# Designing a minibinder against YjcQ

The target is the YjcQ protein: MARDDYFVLVYKILSYLYAVLKEGRPPEEKLLRHDSPLLGVNEVYWTYIMEHLVQDGLVSGLTITPAWGGAKVISALDHCQITPDGIAYLMENSLLAKARELLKDVKAMTPFI

The starting minibinder is: NNNFFAESGMTYEEMIEVMDLMMELMIAKEELLEMIESGKYSEKELNEIREEIKELMKKLEELIEKIEARQ

Structure prediction before any mutation:
């Protein structure tokens, strides 16, 4: 698993959106783009992630339009907002809880590896 | 630096460091499992990855404890 793991990217996006929401400001489009320093992934994978965030009801405000050849275009990134379900996702999947879960899993491996 | 993620009790830099350590640990774990499954690697090679895993776990544990101690 790499820096482009689905969970890592979802957590980065939602955490950023939650932070800007609490500060009362819109997100910066450049940070939500696939080639941003925050994400740094190919556009196809990014589109998959953003579509699923919308489909799962974790974010709102995005515009998704079909393009020629069946591709999707995602726009209005500066209108993107985390939803209450997205906030619940962060609370249930807290980064520290996930880190402790990983540590527990690796520790369980140690006697056998 | 901006504290985009203050709601978790972490600074932005700490959040990135936690994520980076988690990713490095996941990668090292998967590499070790693949190396063991293949049966092609010496004990010296396997031990190098095991030591990397131990170091990553220690760093991640210490960072989590530091963050939680600020509660």
């Amino acid at each position: 698993m790499a820096r482009d793991d689905y969970f890592v990217l979802v957590y980065k996006i939602l955490s950023y959106l939650y932070a800007v929401l609490k500060e009362g400001r819109p997100p910066e489009e450049k940070l939500l783009r696939h080639d941003s320093p925050l994400l740094g992934v190919n556009e196809v994978y990014w589109t998959y992630i953003m579509e699923h965030l919308v489909q799962d009801g974790l974010v709102s405000g995005l515009t998704i339009t079909p393009a020629w050849g069946g591709a999707k275009v995602i726009s209005a990134l500066d209108h993107c907002q985390i939803t209450p379900d997205g906030i619940a996702y962060l609370m249930e999947n807290s980064l520290l809880a996930k880190a402790r879960e990983l540590l527990k899993d690796v520790k369980a491996m140690t006697p056998f590896i | 630096n901006n504290n985009f993620f203050a709601e978790s009790g972490m600074t932005y830099e700490e959040m990135i460091e936690v994520m980076d350590l988690m990713m490095e640990l996941m990668i090292a774990k998967e590499e070790l499992l693949e190396m063991i499954e293949s049966g092609k690697y010496s004990e010296k090679e396997l031990n190098e990855i095991r030591e990397e895993i131990k170091e990553l776990m220690k760093k991640l544990e210490e960072l989590i404890e530091k963050i939680e101690a600020r509660q």

All structures and binding effects here are computed, not measured, and may be mistaken.

## 1. M19W/M26W

Following M19W/M26W, the target is predicted to be bound about as well as by the starting design, which remains the running best. In the binder's first helix, W19 keeps the methionine's contacts with target Y11 and L95 and trades K12 for V8. Binder W26 keeps target L102 but loses M1. The extra bulk brings no apparent gain.

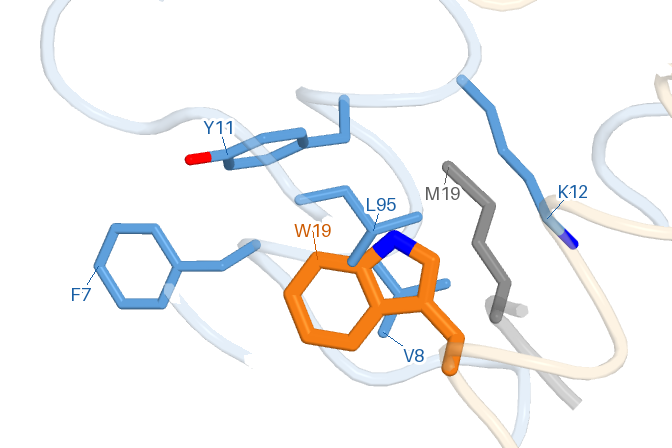
M19W, with the old side chain gray, the new one orange, and target residues including V8, Y11, K12 and L95 blue. In every panel, a dashed line is a polar contact in that particular model; the text counts only contacts that most of the models share.

## 2. L25F/K29R/L33Y

The L25F/K29R/L33Y variant is predicted to bind worse than the running best. Along the first helix, binder L25 lay against target L102 and V106, and binder K29 and L33 against target M109. The larger replacements may crowd this nonpolar surface, but the variant cannot be placed reliably.

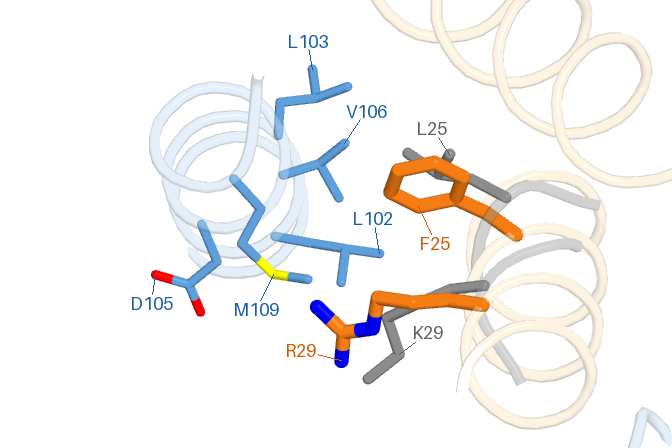
L25F/K29R near target L102, V106 and M109.

## 3. M23W/L33M/E68W

If M23W/L33M/E68W is made, binding is expected to be poorer. Binder M23 touched target R3 and V8, and binder L33 touched target M109. In the second helix, binder E68 formed a salt bridge with target R100. Tryptophan cannot supply that charge pairing, a possible cost, although the new contacts are uncertain.

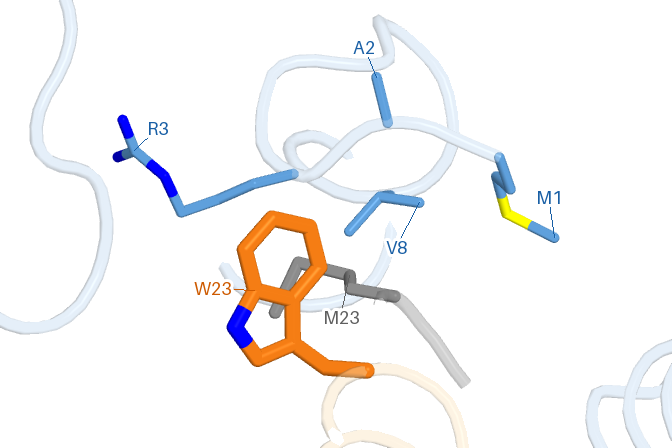
M23W near target R3 and V8.

## 4. M15L/L25D/E68N

After M15L/L25D/E68N, predicted binding is far worse, with no dependable pose. Binder M15 had rested on target S15. The other swaps put a charge where leucine met target L102 and V106, and remove the charge paired with target R100. Burying aspartate away from water is costly, making it a plausible culprit.

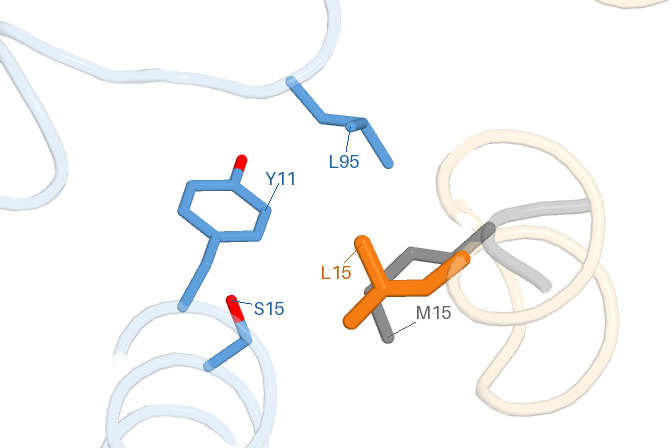
M15L near target Y11, S15 and L95.

## 5. L25K/K29R

The L25K/K29R variant is computed to bind far worse, and its placement is unclear. K29R also appeared in the milder loss of step 2, so suspicion falls on the new lysine. Together with step 4, this suggests that target L102 and V106 tolerate neither sign of charge.

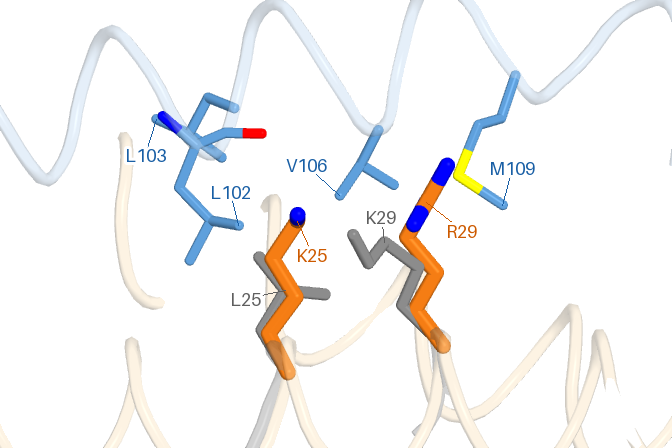
L25K/K29R laid onto the earlier pose, near target L102, V106 and M109.

## 6. A6F/S8G/I36L

With A6F/S8G/I36L, binding is expected to be better, and this becomes the running best. In the binder's opening loop, F6 reaches target S15, where alanine had no steady contact. G8, like the serine before it, has no lasting partner, and binder L36 only grazes target I113, which isoleucine packed against.

The pose shifts, and binder E7 gains hydrogen bonds to target Y11 and S94. The added ring and flexible glycine may help the loop settle, but no swap is tested alone.

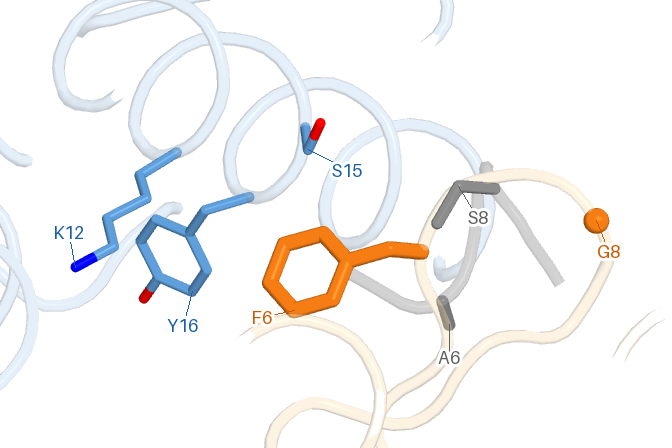
A6F/S8G near target K12, S15 and Y16, with the old binder laid onto the new pose.

## 7. V18S/R50H

Following V18S/R50H, the target is predicted to be bound less well than by the new running best. Binder positions 18 and 50 still touch target L95 and I113, respectively, so the contacts explain little. Polar serine may simply be a poorer neighbor for leucine than valine is.

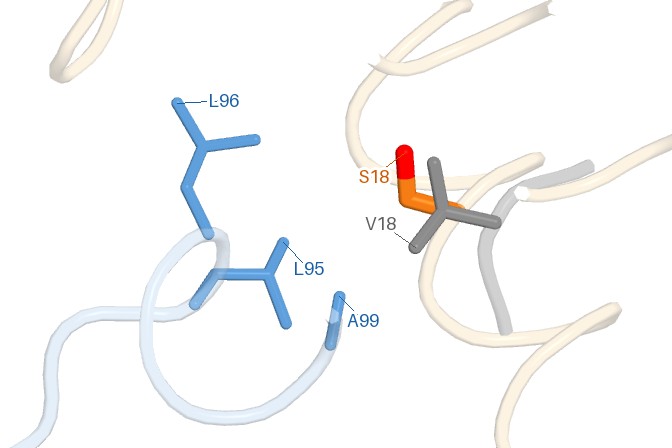
V18S near target L95, L96 and A99.

## 8. F5I/F6L/L60Y

The F5I/F6L/L60Y variant has worse predicted binding. Binder position 5 still skims target A19, while L6 only brushes the target's S15. In the second helix, binder Y60 keeps target A99 and L103 and adds a hydrogen bond to the A99 backbone. Binder E7, however, loses its hydrogen bonds to target S94 and L95, so a loosened loop may outweigh that gain.

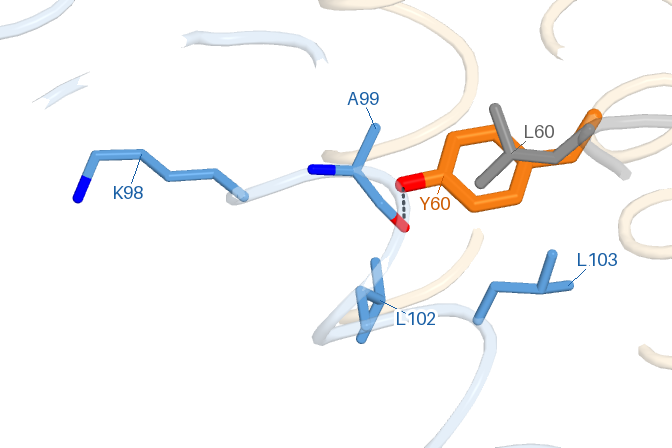
L60Y near target A99 and L103.

## 9. D20E/M26V/L60K

If D20E/M26V/L60K is made, binding is expected to be far poorer. Previously, binder D20 paired with target R3, M26 touched target M1 and L102, and L60 covered target A99 and L103. No trustworthy pose emerges, but lysine's charge on that last nonpolar patch is a likely liability.

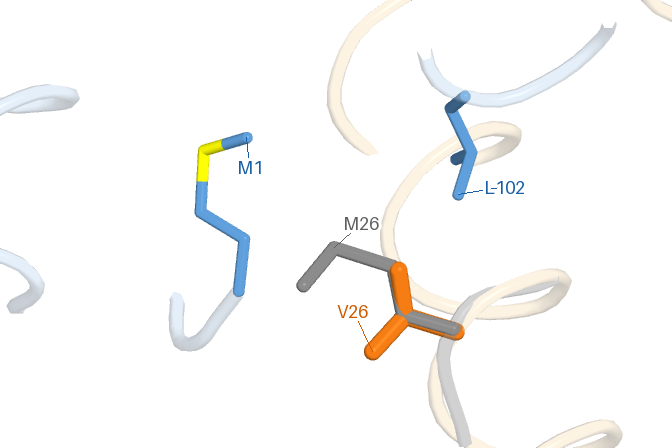
M26V laid onto the earlier pose, near target M1 and L102.

## 10. Y12H/V18A/K29E

After Y12H/V18A/K29E, predicted binding is far worse. These first-helix positions had contacted target L38, L95 and the V106/M109 pair, respectively. The swaps all reduce nonpolar surface, and one reverses a charge. Either effect could matter, but the new geometry is unresolved.

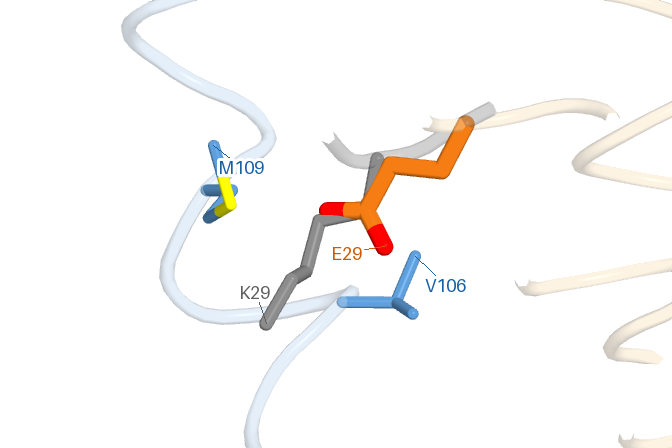
K29E near target V106 and M109.

## 11. M22H/R50F

The M22H/R50F variant is computed to bind about as well as the running best and is not kept. Binder H22 retains target A99 and L102 but loses L95 and K98, while binder F50 adds target T110 alongside I113. Losses and gains may cancel, or both may be small.

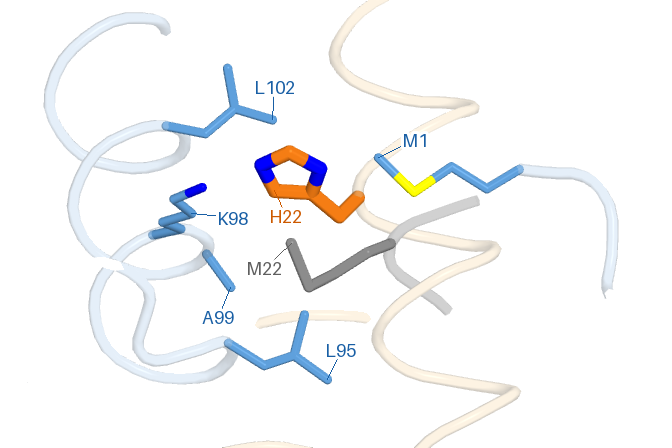
M22H near target L95, K98, A99 and L102.

## 12. K29Y/R50M/E61A

With K29Y/R50M/E61A, binding is expected to be poorer. Binder Y29 keeps target V106 and M109, position 50 moves from target I113 to F112, and the short A61 scarcely reaches target L103. Binder L32 and L33 also lose contacts, so thinner packing may be responsible.

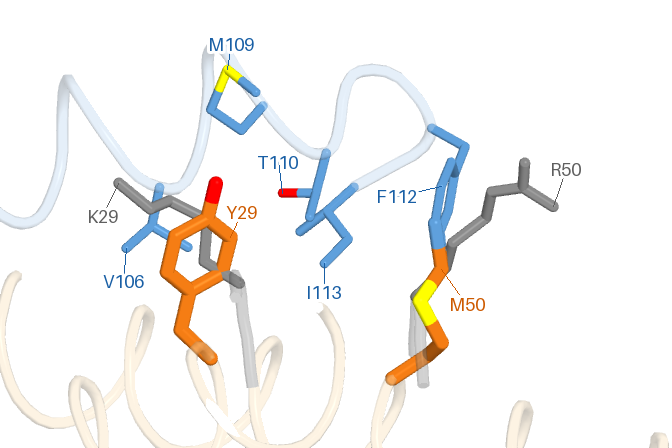
K29Y/R50M near target V106, M109, F112 and I113.

## 13. F6E/L60F

Following F6E/L60F, the target is predicted to be bound far worse, in no well-defined arrangement. A charge replaces the binder ring that met target S15, and a rigid ring replaces the leucine on target A99 and L103. As in step 8, positions 6 and 60 change together, so their effects cannot be separated.

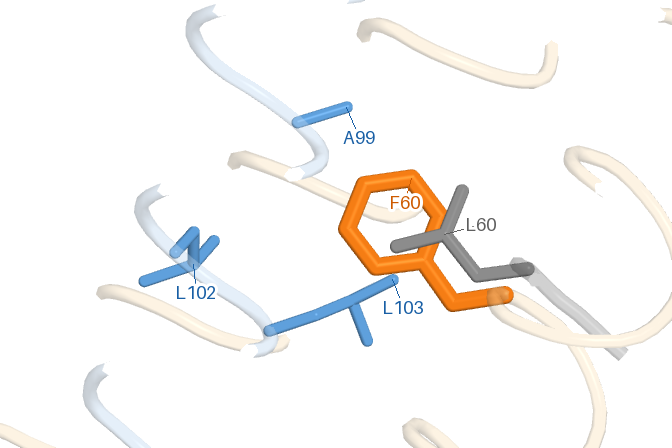
L60F near target A99, L102 and L103.

## 14. I16M/L25A/E31R

The I16M/L25A/E31R variant is predicted to bind better and becomes the running best. Binder M16 packs against target R3, where isoleucine merely grazed target K12, and binder F6 gains target Y11. Position 31 has no steady contact before or after. Binder A25 gives up most of leucine's packing on target L102 and V106. A small, uncharged residue thus seems tolerable here, though not necessarily helpful.

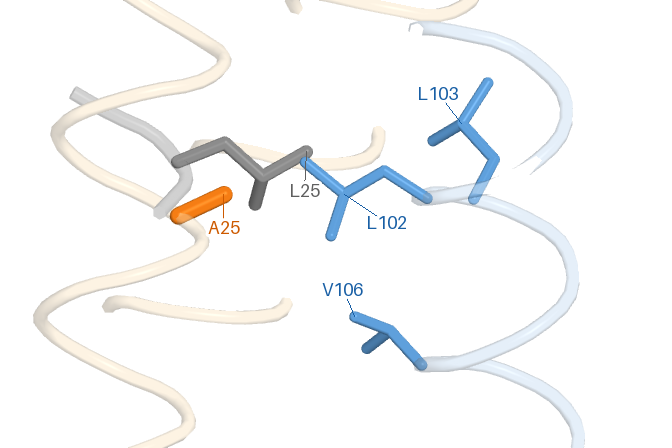
L25A near target L102 and V106.

## 15. M19A/A25L

If M19A/A25L is made, binding is expected to be far better, giving a new running best. The restored binder L25 again covers target L102 and V106. Binder A19 touches target K12, where methionine met target V8, Y11 and L95.

The pose shifts, bringing binder Y12 onto target Y16 and A19, and binder M16 onto target K12. A small side chain at 19 may let the helix seat more snugly, although the returning leucine could share the credit.

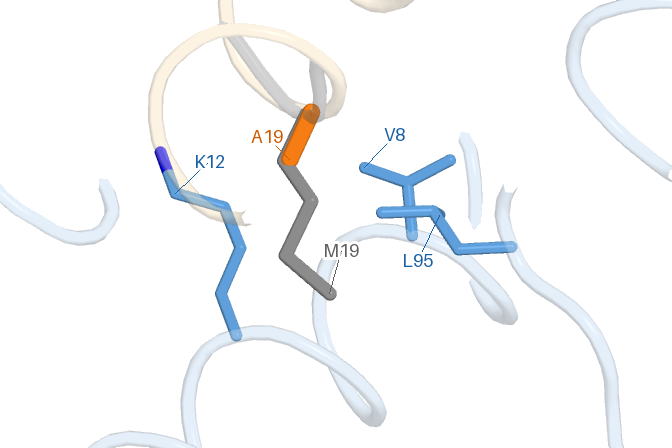
M19A near target V8, K12 and L95, with the old binder laid onto the new pose.

## 16. Y12F/V18L/M22E

After Y12F/V18L/M22E, predicted binding is far worse. Binder F12, lacking the hydroxyl, leaves target S15, Y16 and A19 for L38, while binder L18 keeps target L95 and L96. Binder E22 retains target K98 and A99 but loses V8, L95 and L102. Glutamate probably suits this largely hydrophobic site poorly, given that histidine was tolerated in step 11.

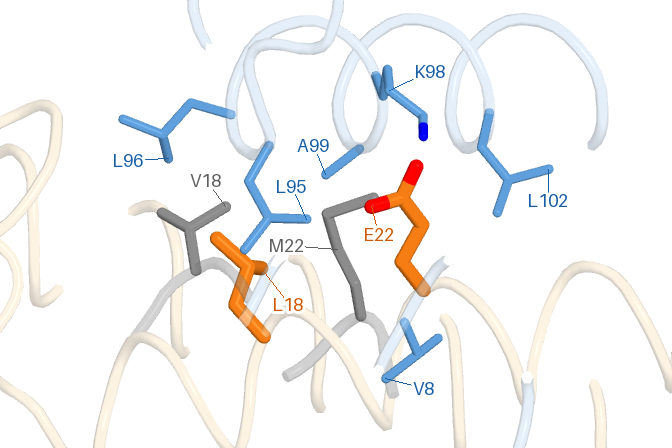
V18L/M22E near target V8, L95, L96 and L102.

## 17. E7P/M23L

The E7P/M23L variant has about the same predicted binding, so the running best stands. Binder L23 preserves methionine's contacts with target D5, V8 and L9. Binder P7 touches target M91 and gives up hydrogen bonds to target S94, L95 and L96. New packing by binder F6, M10 and M16 may compensate.

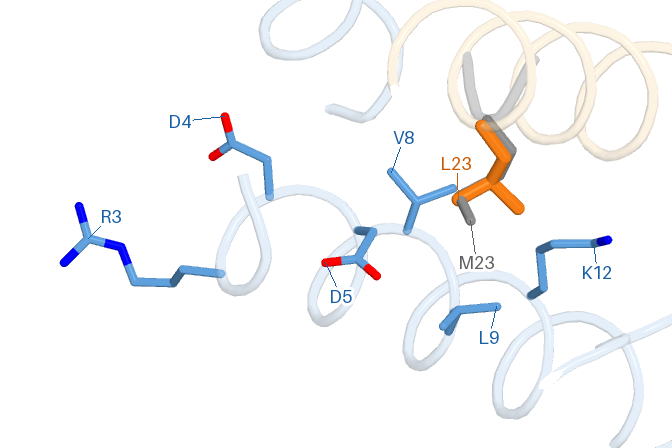
M23L near target D5, V8 and L9.

## The resulting design

The overall best comes from step 15 and is predicted to bind far better than the start. It carries A6F/S8G/I16M/M19A/E31R/I36L: NNNFFFEGGMTYEEMMEVADLMMELMIAKERLLEMLESGKYSEKELNEIREEIKELMKKLEELIEKIEARQ

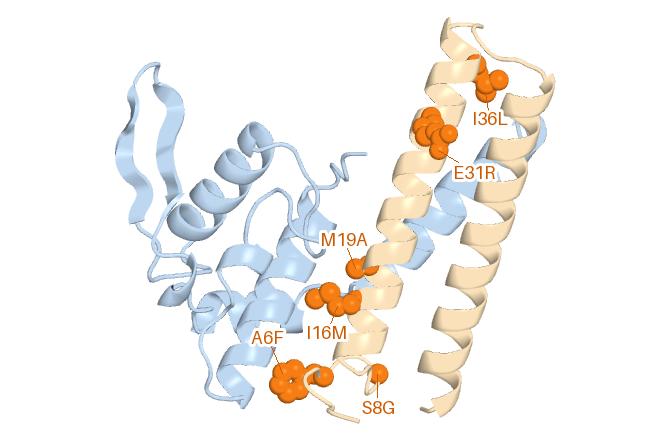
The final complex, with the target pale blue, the binder pale orange and side chains that differ from the start as orange spheres.

## What YjcQ wants from a binder

The predictions favor nonpolar packing along the target from L95 to M109. Binder V18, M22 and L25 cover target L95, L102 and V106. Binder M57 and L60 meet target L103, and binder K29, L32 and L33 meet target M109. Medium-sized hydrophobic side chains appear to suit this surface, while acidic binder D20, E61 and E68 pair with target K12, K107 and R100, respectively.

Toward target K12 and Y16, the favored binder combines a small A19 with Y12 and M16. Its loop carries F6 against target M91, a flexible G8, and a hydrogen-bonding E7 that seems replaceable.

The predictions argue most strongly against charge at binder positions 22, 25 and 60, and variants with new aromatic residues in the helices bring no gain. Because the swaps come in groups, each single-position preference remains an inference.